Designing a minibinder against FlgC

The starting design is a 93-residue minibinder that lays its first two helices against a helical face of FlgC, a rod protein of the bacterial flagellar basal body.

Target: MANKLTIFDVAGRSMAAQQVRLNTVASNLANASSVSGSPDTVYRPIKPIFETQYHDVMEKTGIATVDVTDISQSKAPPEKRYAPNHPLADKDGYIFAPPIDQNAEMIDMLETSRQYQNNIEVLSTAKTLLLKTLNVGK

Starting design: SMLDYMKEALKINLSILEAVPDSNLKQIAKIIKIVLKMILKEKNGDDDSDDDVKEISKKIDKLVDKALKEANNPDKKKKYLKKIAKIAKEAVQ

The predicted pose of the binder on its target:
């Protein structure tokens, strides 16, 4: 027990990591159109920082665990736009938008959603196998 | 195409919605609403889609709240989640 990583442990750690990824991509997409009158107050996109871990379970199942170690904010400068009639425009007529590539974020959303779905399917399969093993042990 | 990617993301997240524990329902519903907004914006343009997105979002939120109240009735819960899928699929036709 203490030195054995089960398929439940692998799937659970991977789901937690993918949930953080989904939250960060969702935040970036939800804020992609948010503009500000100052570069200091504009939304800054976020990314999770994670490590892939390899275990015996990965070699047998193709499932890696991914641990989130931190969340970072982008250092890319905001996108400056000339829009003097915009209610949020500064005194020089500029608004500031997040430096977000919405197409790239959407592709990341799709990939992350697929991985999350795969983890759910692995967890469902592991639960079924555990129940069958317990019935045999009776 | 980007629209095809968006529609596939919607399909996957609707499937996830029916499979996750109740504690994750609101998060997955939020993702579905974001993807729906992006699809409708791509098809119809920004101004024409905003009222439709707000109406659909309110319907989805109401159905999520109803599904969460049926924790002891899986059949009713599943019925509400399938209604969300129907609404989303009809909106993107």
């Amino acid at each position: 027990m203490a030195n054995k990583l089960t398929i439940f442990d692998v799937a659970g750690r991977s789901m937690a990591a993918q949930q953080v990824r989904l939250n960060t991509v969702a935040s970036n997409l939800a804020n992609a159109s948010s503009v500000s009158g100052s570069p200091d107050t504009v939304y800054r996109p976020i990314k999770p920082i994670f490590e892939t871990q390899y275990h015996d379970v990965m070699e047998k199942t193709g499932i890696a665990t991914v641990d989130v170690t931190d969340i970072s904010q982008s250092k890319a400068p905001p996108e400056k736009r000339y829009a003097p009639n915009h209610p949020l425009a500064d005194k020089d007529g500029y608004i500031f938008a997040p430096p977000i590539d919405q197409n790239a974020e959407m592709i990341d959303m799709l990939e992350t959603s697929r991985q999350y779905q795969n983890n759910i399917e692995v967890l469902s399969t592991a639960k079924t196998l555990l129940l069958k093993t317990l019935n045999v042990g009776k | 195409s980007m629209l095809d990617y968006m529609k596939e993301a919607l399909k996957i997240n609707l499937s996830i919605l029916e499979a996750v524990p109740d504690s994750n329902l609101k998060q997955i519903a939020k993702i579905i609403k974001i993807v729906l907004k992006m699809i409708l914006k791509e098809k119809n343009g920004d101004d024409d889609s905003d009222d439709d997105v707000k109406e659909i979002s309110k319907k989805i939120d109401k159905l999520v709240d109803k599904a969460l109240k049926e924790a002891n009735n899986p059949d009713k819960k599943k019925k509400y989640l399938k209604k969300i899928a129907k609404i989303a699929k009809e909106a993107v036709q």

The binder's first helix runs along the target from Asn103 to Ile120, with binder Asn13 and Ser15 hydrogen bonding to target Ser113 and Gln117. Its second helix covers the target from Gln19 to Leu29 and reaches target Met106 and Met109. All structures and binding changes here come from computation, with nothing measured at the bench. Each variant makes replacements in the parent, the best binder so far.

Q: What do Met2Ser, Ala19Leu and Ile31Gly do together?

A: They are predicted to diminish binding sharply, leaving no reliable placement on the target. In the parent, Met2 lies against target Asn103, Met106 and Ile107, Ala19 meets target Ile120, and Ile31 covers target Leu22 and Met109. Losing large nonpolar side chains at 2 and 31 is a plausible cause, though crowding at 19 could contribute.

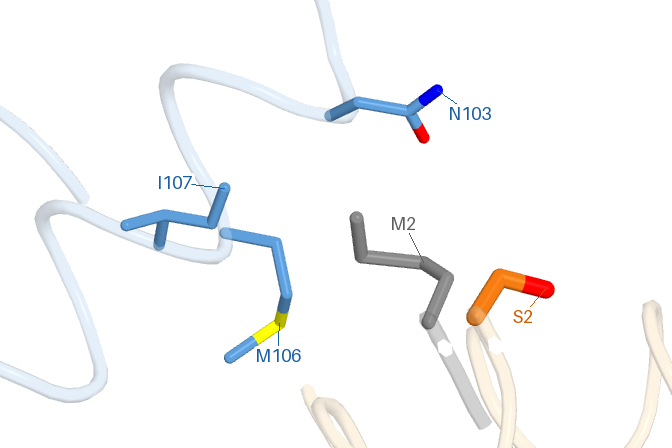
Met2Ser, laid onto the parent's pose near target Asn103, Met106 and Ile107, with the old side chain gray, the new one orange and target residues blue. Dashes in these pictures mark polar contacts in a single prediction; the description keeps to bonds found in a majority of the models.

Q: How does Tyr5Lys fare?

A: It is predicted to boost binding, and this variant becomes the parent. Lysine meets target Ile107 and Leu110 just as tyrosine does, so the contacts alone do not explain the gain. Its flexible carbon chain may fit these residues more comfortably than a ring while leaving the charge in water.

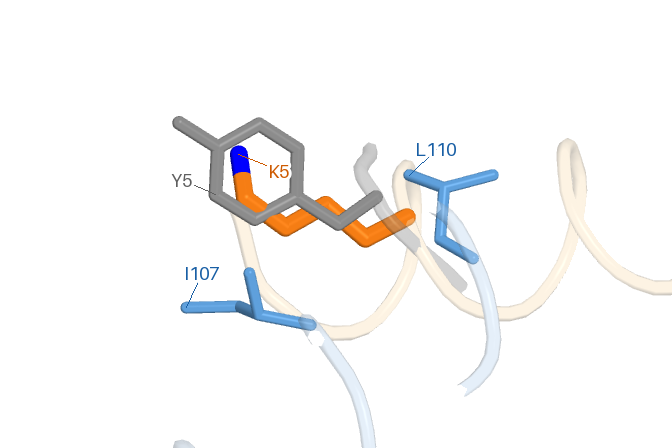
Tyr5Lys beside target Ile107 and Leu110.

Q: What follows from Ile16Tyr, Val20Tyr and Ile34Tyr?

A: Predicted binding falls steeply, and no trustworthy complex emerges. The parent's Ile16 sits among target Tyr116, Gln117 and Ile120, its loop residue Val20 touches target Tyr116, and its Ile34 faces target Ala26 and Ala30. The rings may be too bulky for these spots, but none can be singled out.

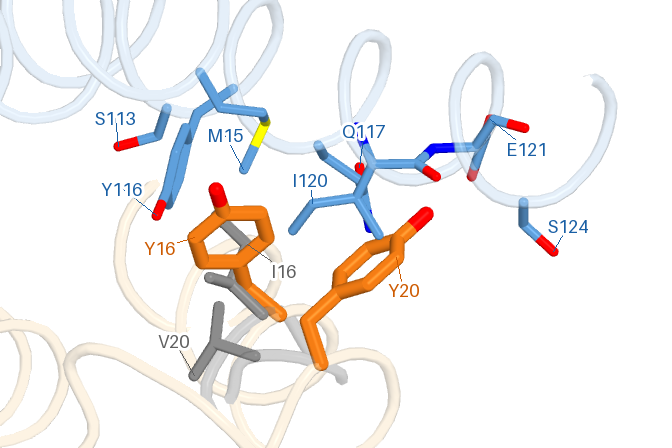
Ile16Tyr and Val20Tyr, laid onto the parent's pose near target Tyr116, Gln117 and Ile120.

Q: What about Asn13Ile?

A: This replacement is predicted to be very harmful, and the binding position becomes uncertain. Asn13, in the first helix, hydrogen bonds to target Ser113. Isoleucine's side chain cannot, so it may leave that hydroxyl without a partner.

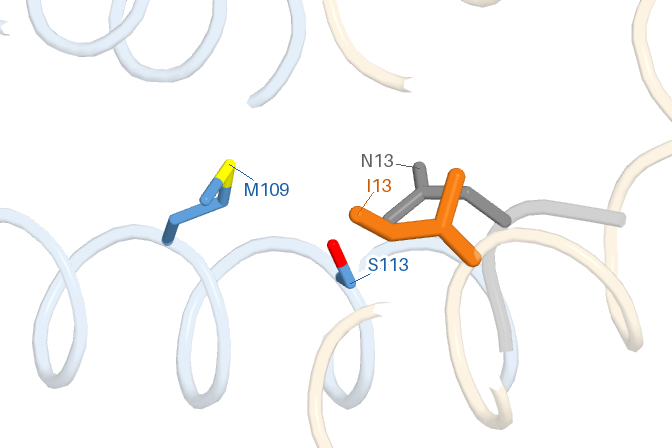
Asn13Ile beside target Met109 and Ser113.

Q: How do Ala9Met, Ile16Val and Met38Ala affect the design?

A: They are predicted to diminish binding greatly, with no dependable arrangement found. The parent's Ala9 rests on target Leu110, Ile16 on the patch around target Tyr116, and Met38 on target Leu29 and Met106. Added bulk at 9 or lost coverage at 16 and 38 could each be responsible.

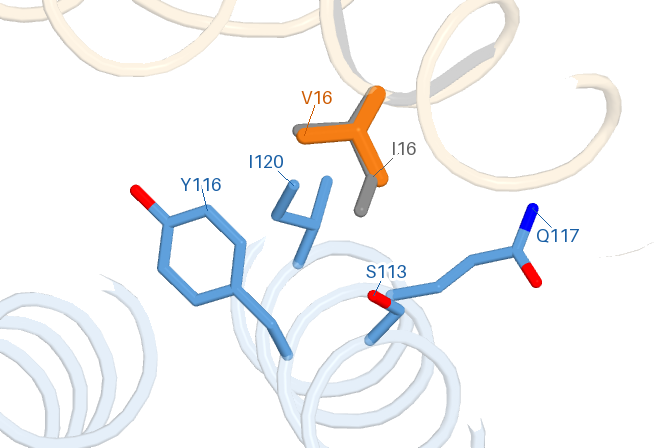
Ile16Val, laid onto the parent's pose near target Ser113, Tyr116, Gln117 and Ile120.

Q: Where does Lys5Phe lead?

A: A large loss of binding is predicted. Lysine lies along target Ile107 and Leu110, whereas phenylalanine only grazes Leu110, and a new contact between binder Gln27 and target Asn23 does not compensate. Since tyrosine also trails lysine here, a flexible chain seems to suit this spot better than a ring.

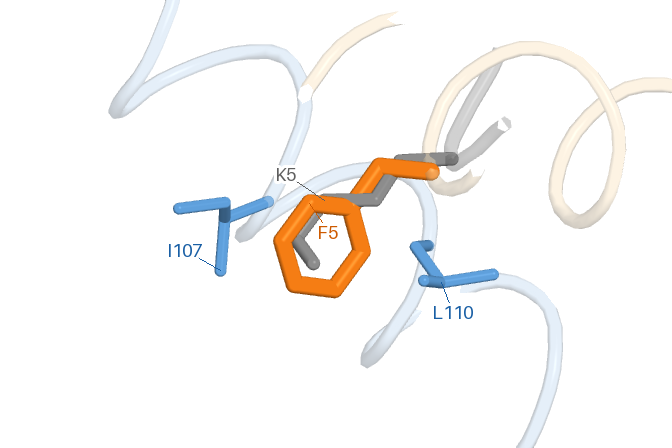
Lys5Phe beside target Ile107 and Leu110.

Q: And Asn13Leu?

A: It is predicted to be very harmful, and the binder cannot be placed with confidence. Leucine is close to asparagine in size and shape but offers no hydrogen bond to target Ser113. Together with the isoleucine result, this suggests that the polar amide matters.

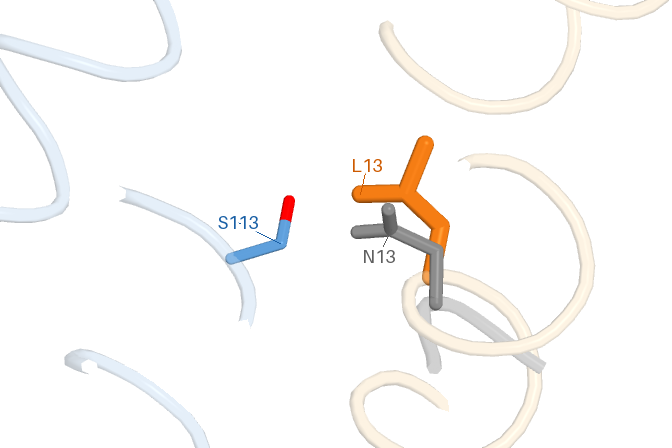
Asn13Leu beside target Ser113.

Q: What does Ala9Gln do?

A: Predicted binding drops severely, with no settled fit. Ala9 presents only a methyl group to target Leu110. The helices probably approach too closely here for a longer side chain, which would also fit the earlier variant containing methionine.

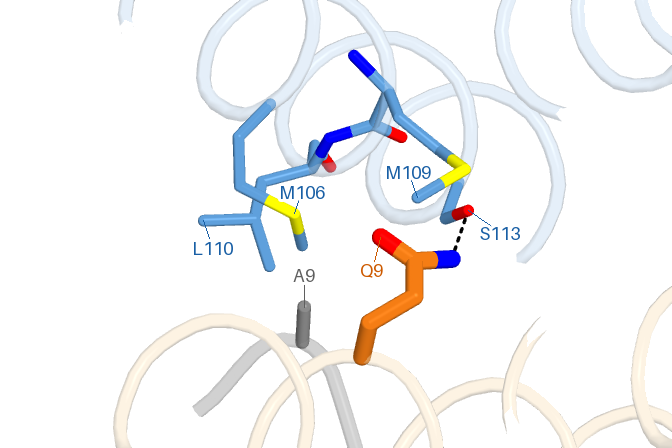
Ala9Gln among target Met106, Met109, Leu110 and Ser113.

Q: How does Lys5Val with Asn13Ser turn out?

A: The pair is predicted to diminish binding heavily, leaving the complex unresolved. Valine has less reach than lysine toward target Ile107 and Leu110, and serine, though polar, may be too short to bond with target Ser113. Their effects cannot be separated.

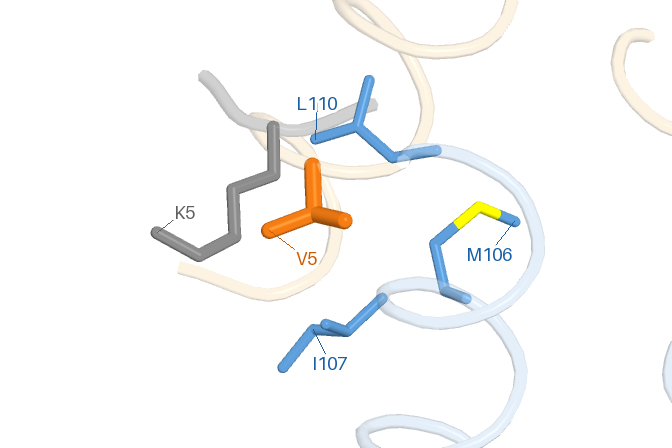
Lys5Val near target Met106, Ile107 and Leu110.

Q: What happens with Ile16His and Ile31His?

A: They are predicted to be harmful. His16 keeps isoleucine's contacts and adds target Ser113, while His31 stays on target Leu22 and Met109 and hydrogen bonds to target Asn23. Binder Asn24 gains a hydrogen bond to target Tyr116, but binder Gln27 loses one to the backbone of target Gln19. Burying polar rings against partly nonpolar surfaces may cost more than the new contacts return.

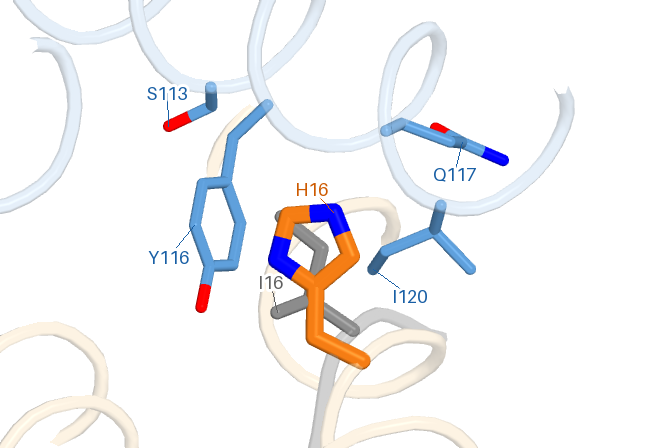
Ile16His among target Ser113, Tyr116, Gln117 and Ile120.

Q: What is the effect of Asn24Asp, Gln27Asp and Lys30Tyr?

A: These second-helix replacements are predicted to boost binding, and all are carried forward. Tyr30 rests on target Ala26, whereas lysine only brushes target Asn23. The aspartates give up the hydrogen bonds that Asn24 and Gln27 make to target Gln19 and touch the target only lightly. The new ring contact may help, but the contacts do not fully explain the gain.

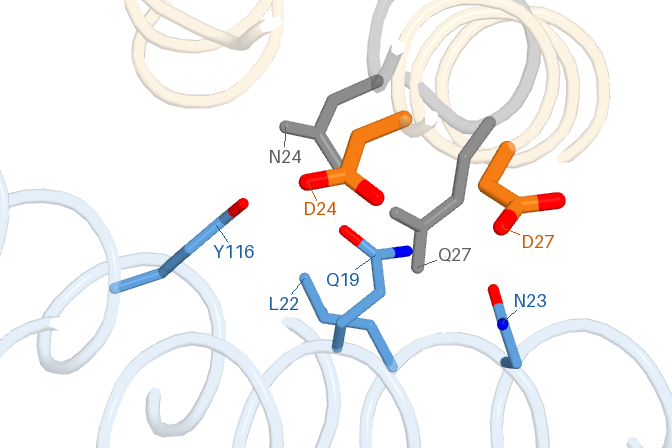
Gln27Asp and Asn24Asp near target Gln19, Leu22, Asn23 and Tyr116.

Q: What comes of Lys5Tyr, Met6Tyr and Ile31Val?

A: They are predicted to be very harmful. The replaced positions keep their target partners: Leu110 for 5, Met106 for 6, and Leu22 and Met109 for 31. However, binder Met2 loses target Ile107 and binder Ala9 loses target Leu110. The adjacent rings may shift the first helix, although the shorter valine could also matter.

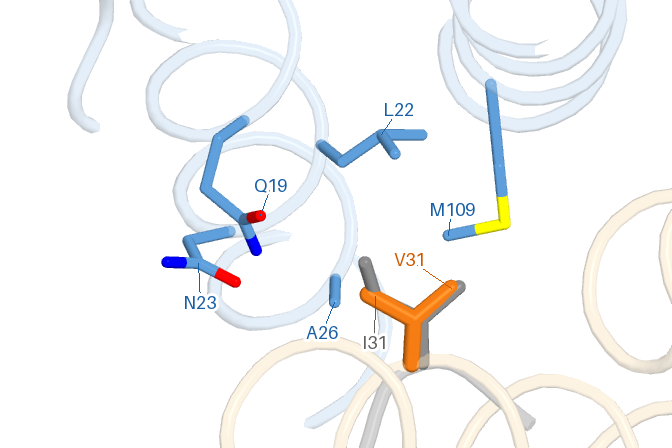
Ile31Val near target Leu22, Ala26 and Met109.

Q: How about Ile16Tyr with Asp24Glu?

A: Binding is predicted to suffer greatly, and no convincing placement remains. The parent's Ile16 nestles among target Ser113, Tyr116, Gln117 and Ile120, while Asp24 only skims target Gln19 and Tyr116. Crowding by Tyr16 is the likelier cause, though it is never tested alone.

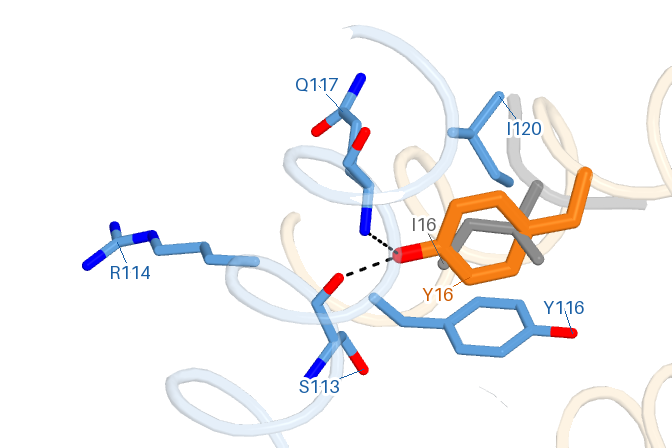
Ile16Tyr among target Ser113, Tyr116, Gln117 and Ile120.

Q: What do Val20Ala and Ile34Val bring?

A: They are predicted to be helpful, giving a new parent. Ala20 still meets target Tyr116, and Val34 keeps target Ala30 while releasing target Leu29. Binder Met2, Lys5 and Asp24 gain contact with target Gln102, Met106 and Gln19, respectively, while binder Met2, Met6 and Ile12 loosen from target Ile107, Met106 and Gln117. Smaller side chains may let the whole binder settle differently.

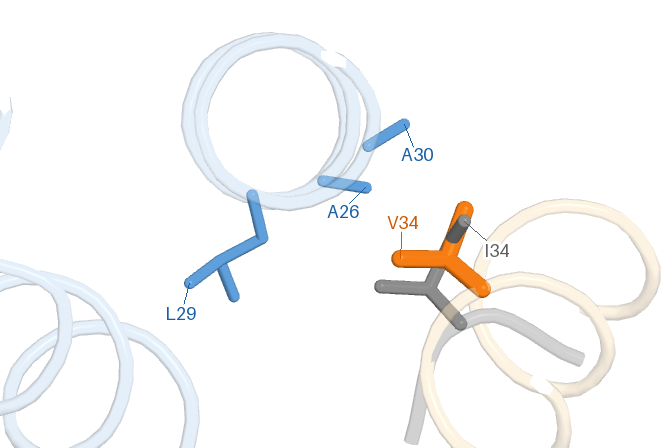
Ile34Val facing target Ala26, Leu29 and Ala30.

Q: What does Val34Phe change?

A: It is predicted to diminish binding sharply. Beyond valine's contact with target Ala30, the ring reaches target Ala26, Leu29 and Met109. Yet binder Ala20 leaves target Tyr116, Asp24 leaves target Gln19, and Asp27 loses a hydrogen bond to target Asn23. The ring probably acts as a wedge, gaining local contact at the expense of the wider fit.

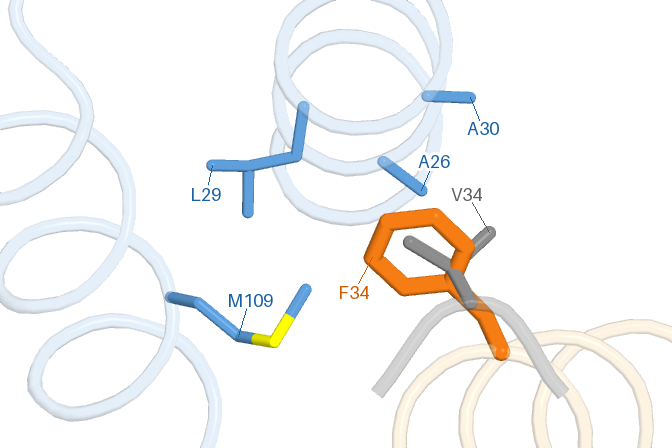
Val34Phe among target Ala26, Leu29, Ala30 and Met109.

Q: How do Lys5Val, Met6Ile and Val35Gly fare?

A: Weaker binding is predicted. Ile6 engages target Met106 more fully than methionine does, but Val5 loses target Ile107, and Gly35 gives up valine's contact with target Met109. Other contacts shift in both directions. Lost coverage may explain the result, and glycine also tends to destabilize a helix.

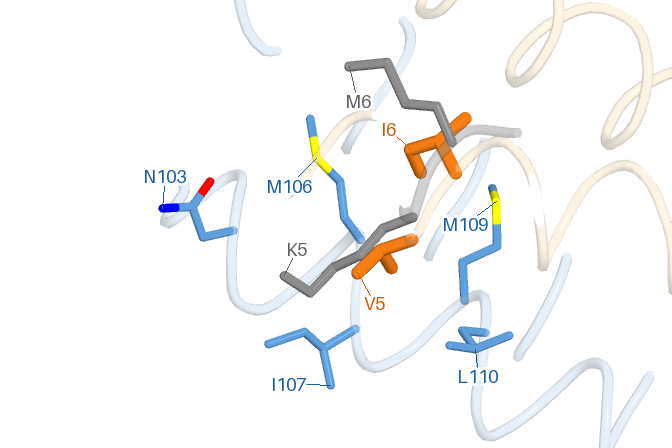
Lys5Val and Met6Ile near target Met106, Ile107 and Leu110.

Q: What results from Ile16Val, Asp24Tyr and Met38Trp?

A: The combination is predicted to be very harmful. Val16 no longer reaches target Ser113 or Ile120. Tyr24 adds contact with target Met15 but lacks the parent's hydrogen bond to target Tyr116, and Trp38 keeps target Met106 while losing target Leu29. Binder Lys5 also slips off target Met106 and Ile107, so several losses could contribute.

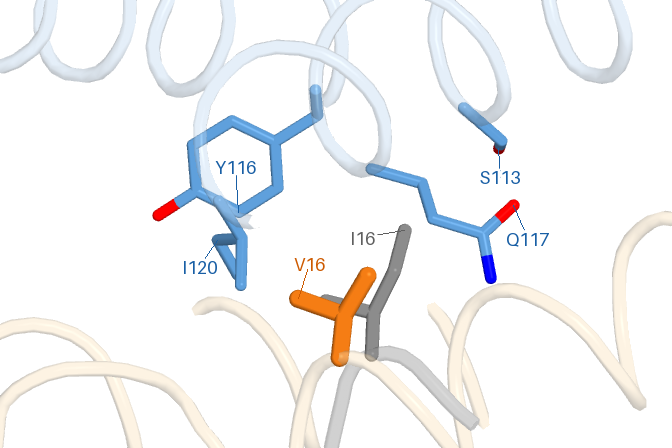
Ile16Val among target Ser113, Tyr116, Gln117 and Ile120.

Q: What do Ala19Trp and Ala20Ile do?

A: They are predicted to diminish binding. Trp19 extends beyond target Ile120 to Ser124, and Ile20 keeps target Tyr116. Despite some gains elsewhere, binder Lys5, Ala9 and Ile16 lose target Met106, Leu110 and Ser113, respectively. Bulk at the end of the first helix may tilt it out of place.

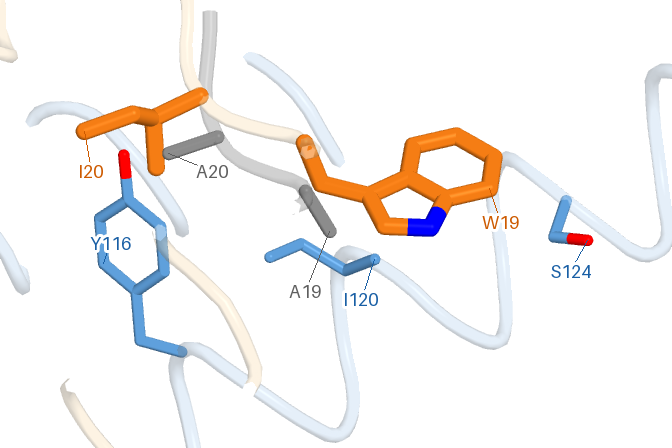
Ala19Trp and Ala20Ile near target Tyr116, Ile120 and Ser124.

The best design overall carries Tyr5Lys, Val20Ala, Asn24Asp, Gln27Asp, Lys30Tyr and Ile34Val. It is predicted to bind far better than the starting design, with a confidently modelled interface.

Final design: SMLDKMKEALKINLSILEAAPDSDLKDIAYIIKVVLKMILKEKNGDDDSDDDVKEISKKIDKLVDKALKEANNPDKKKKYLKKIAKIAKEAVQ

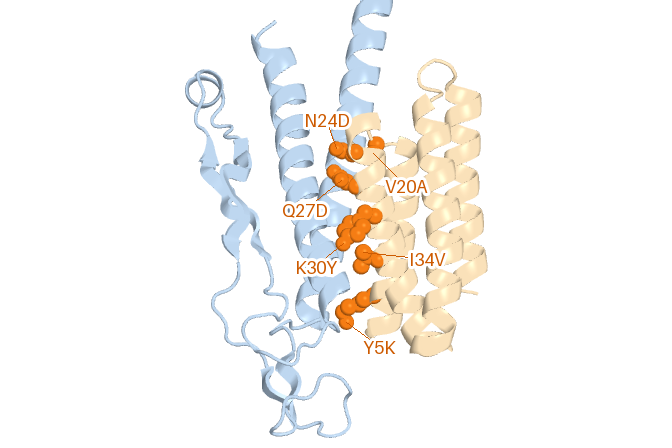
The final complex, with the target pale blue, the binder pale orange and side chains that differ from the start shown as orange spheres.

Along the binder's first helix, the predictions favor flexible lysine at 5 over target Ile107 and Leu110, small alanine at 9 against target Leu110, and asparagine at 13 to hydrogen bond with target Ser113. Each is supported by single replacements. Combined replacements suggest keeping isoleucine at 16, between target Ser113 and Ile120, and small side chains at 19 and 20.

Along the second helix, they favor compact valine at 34 facing target Ala30 and, less certainly, nonpolar Ile31, Val35 and Met38 covering target Leu22, Leu29, Met106 and Met109. Asp24, Asp27 and Tyr30 are favored as a group, meeting target Tyr116, Gln19, Asn23 and Ala26. The predictions argue against rings at 5 and 34, probably also at 16, against extra length at 9, and against nonpolar side chains at 13. This target appears to reward a close fit of both helices more than added bulk at any one spot.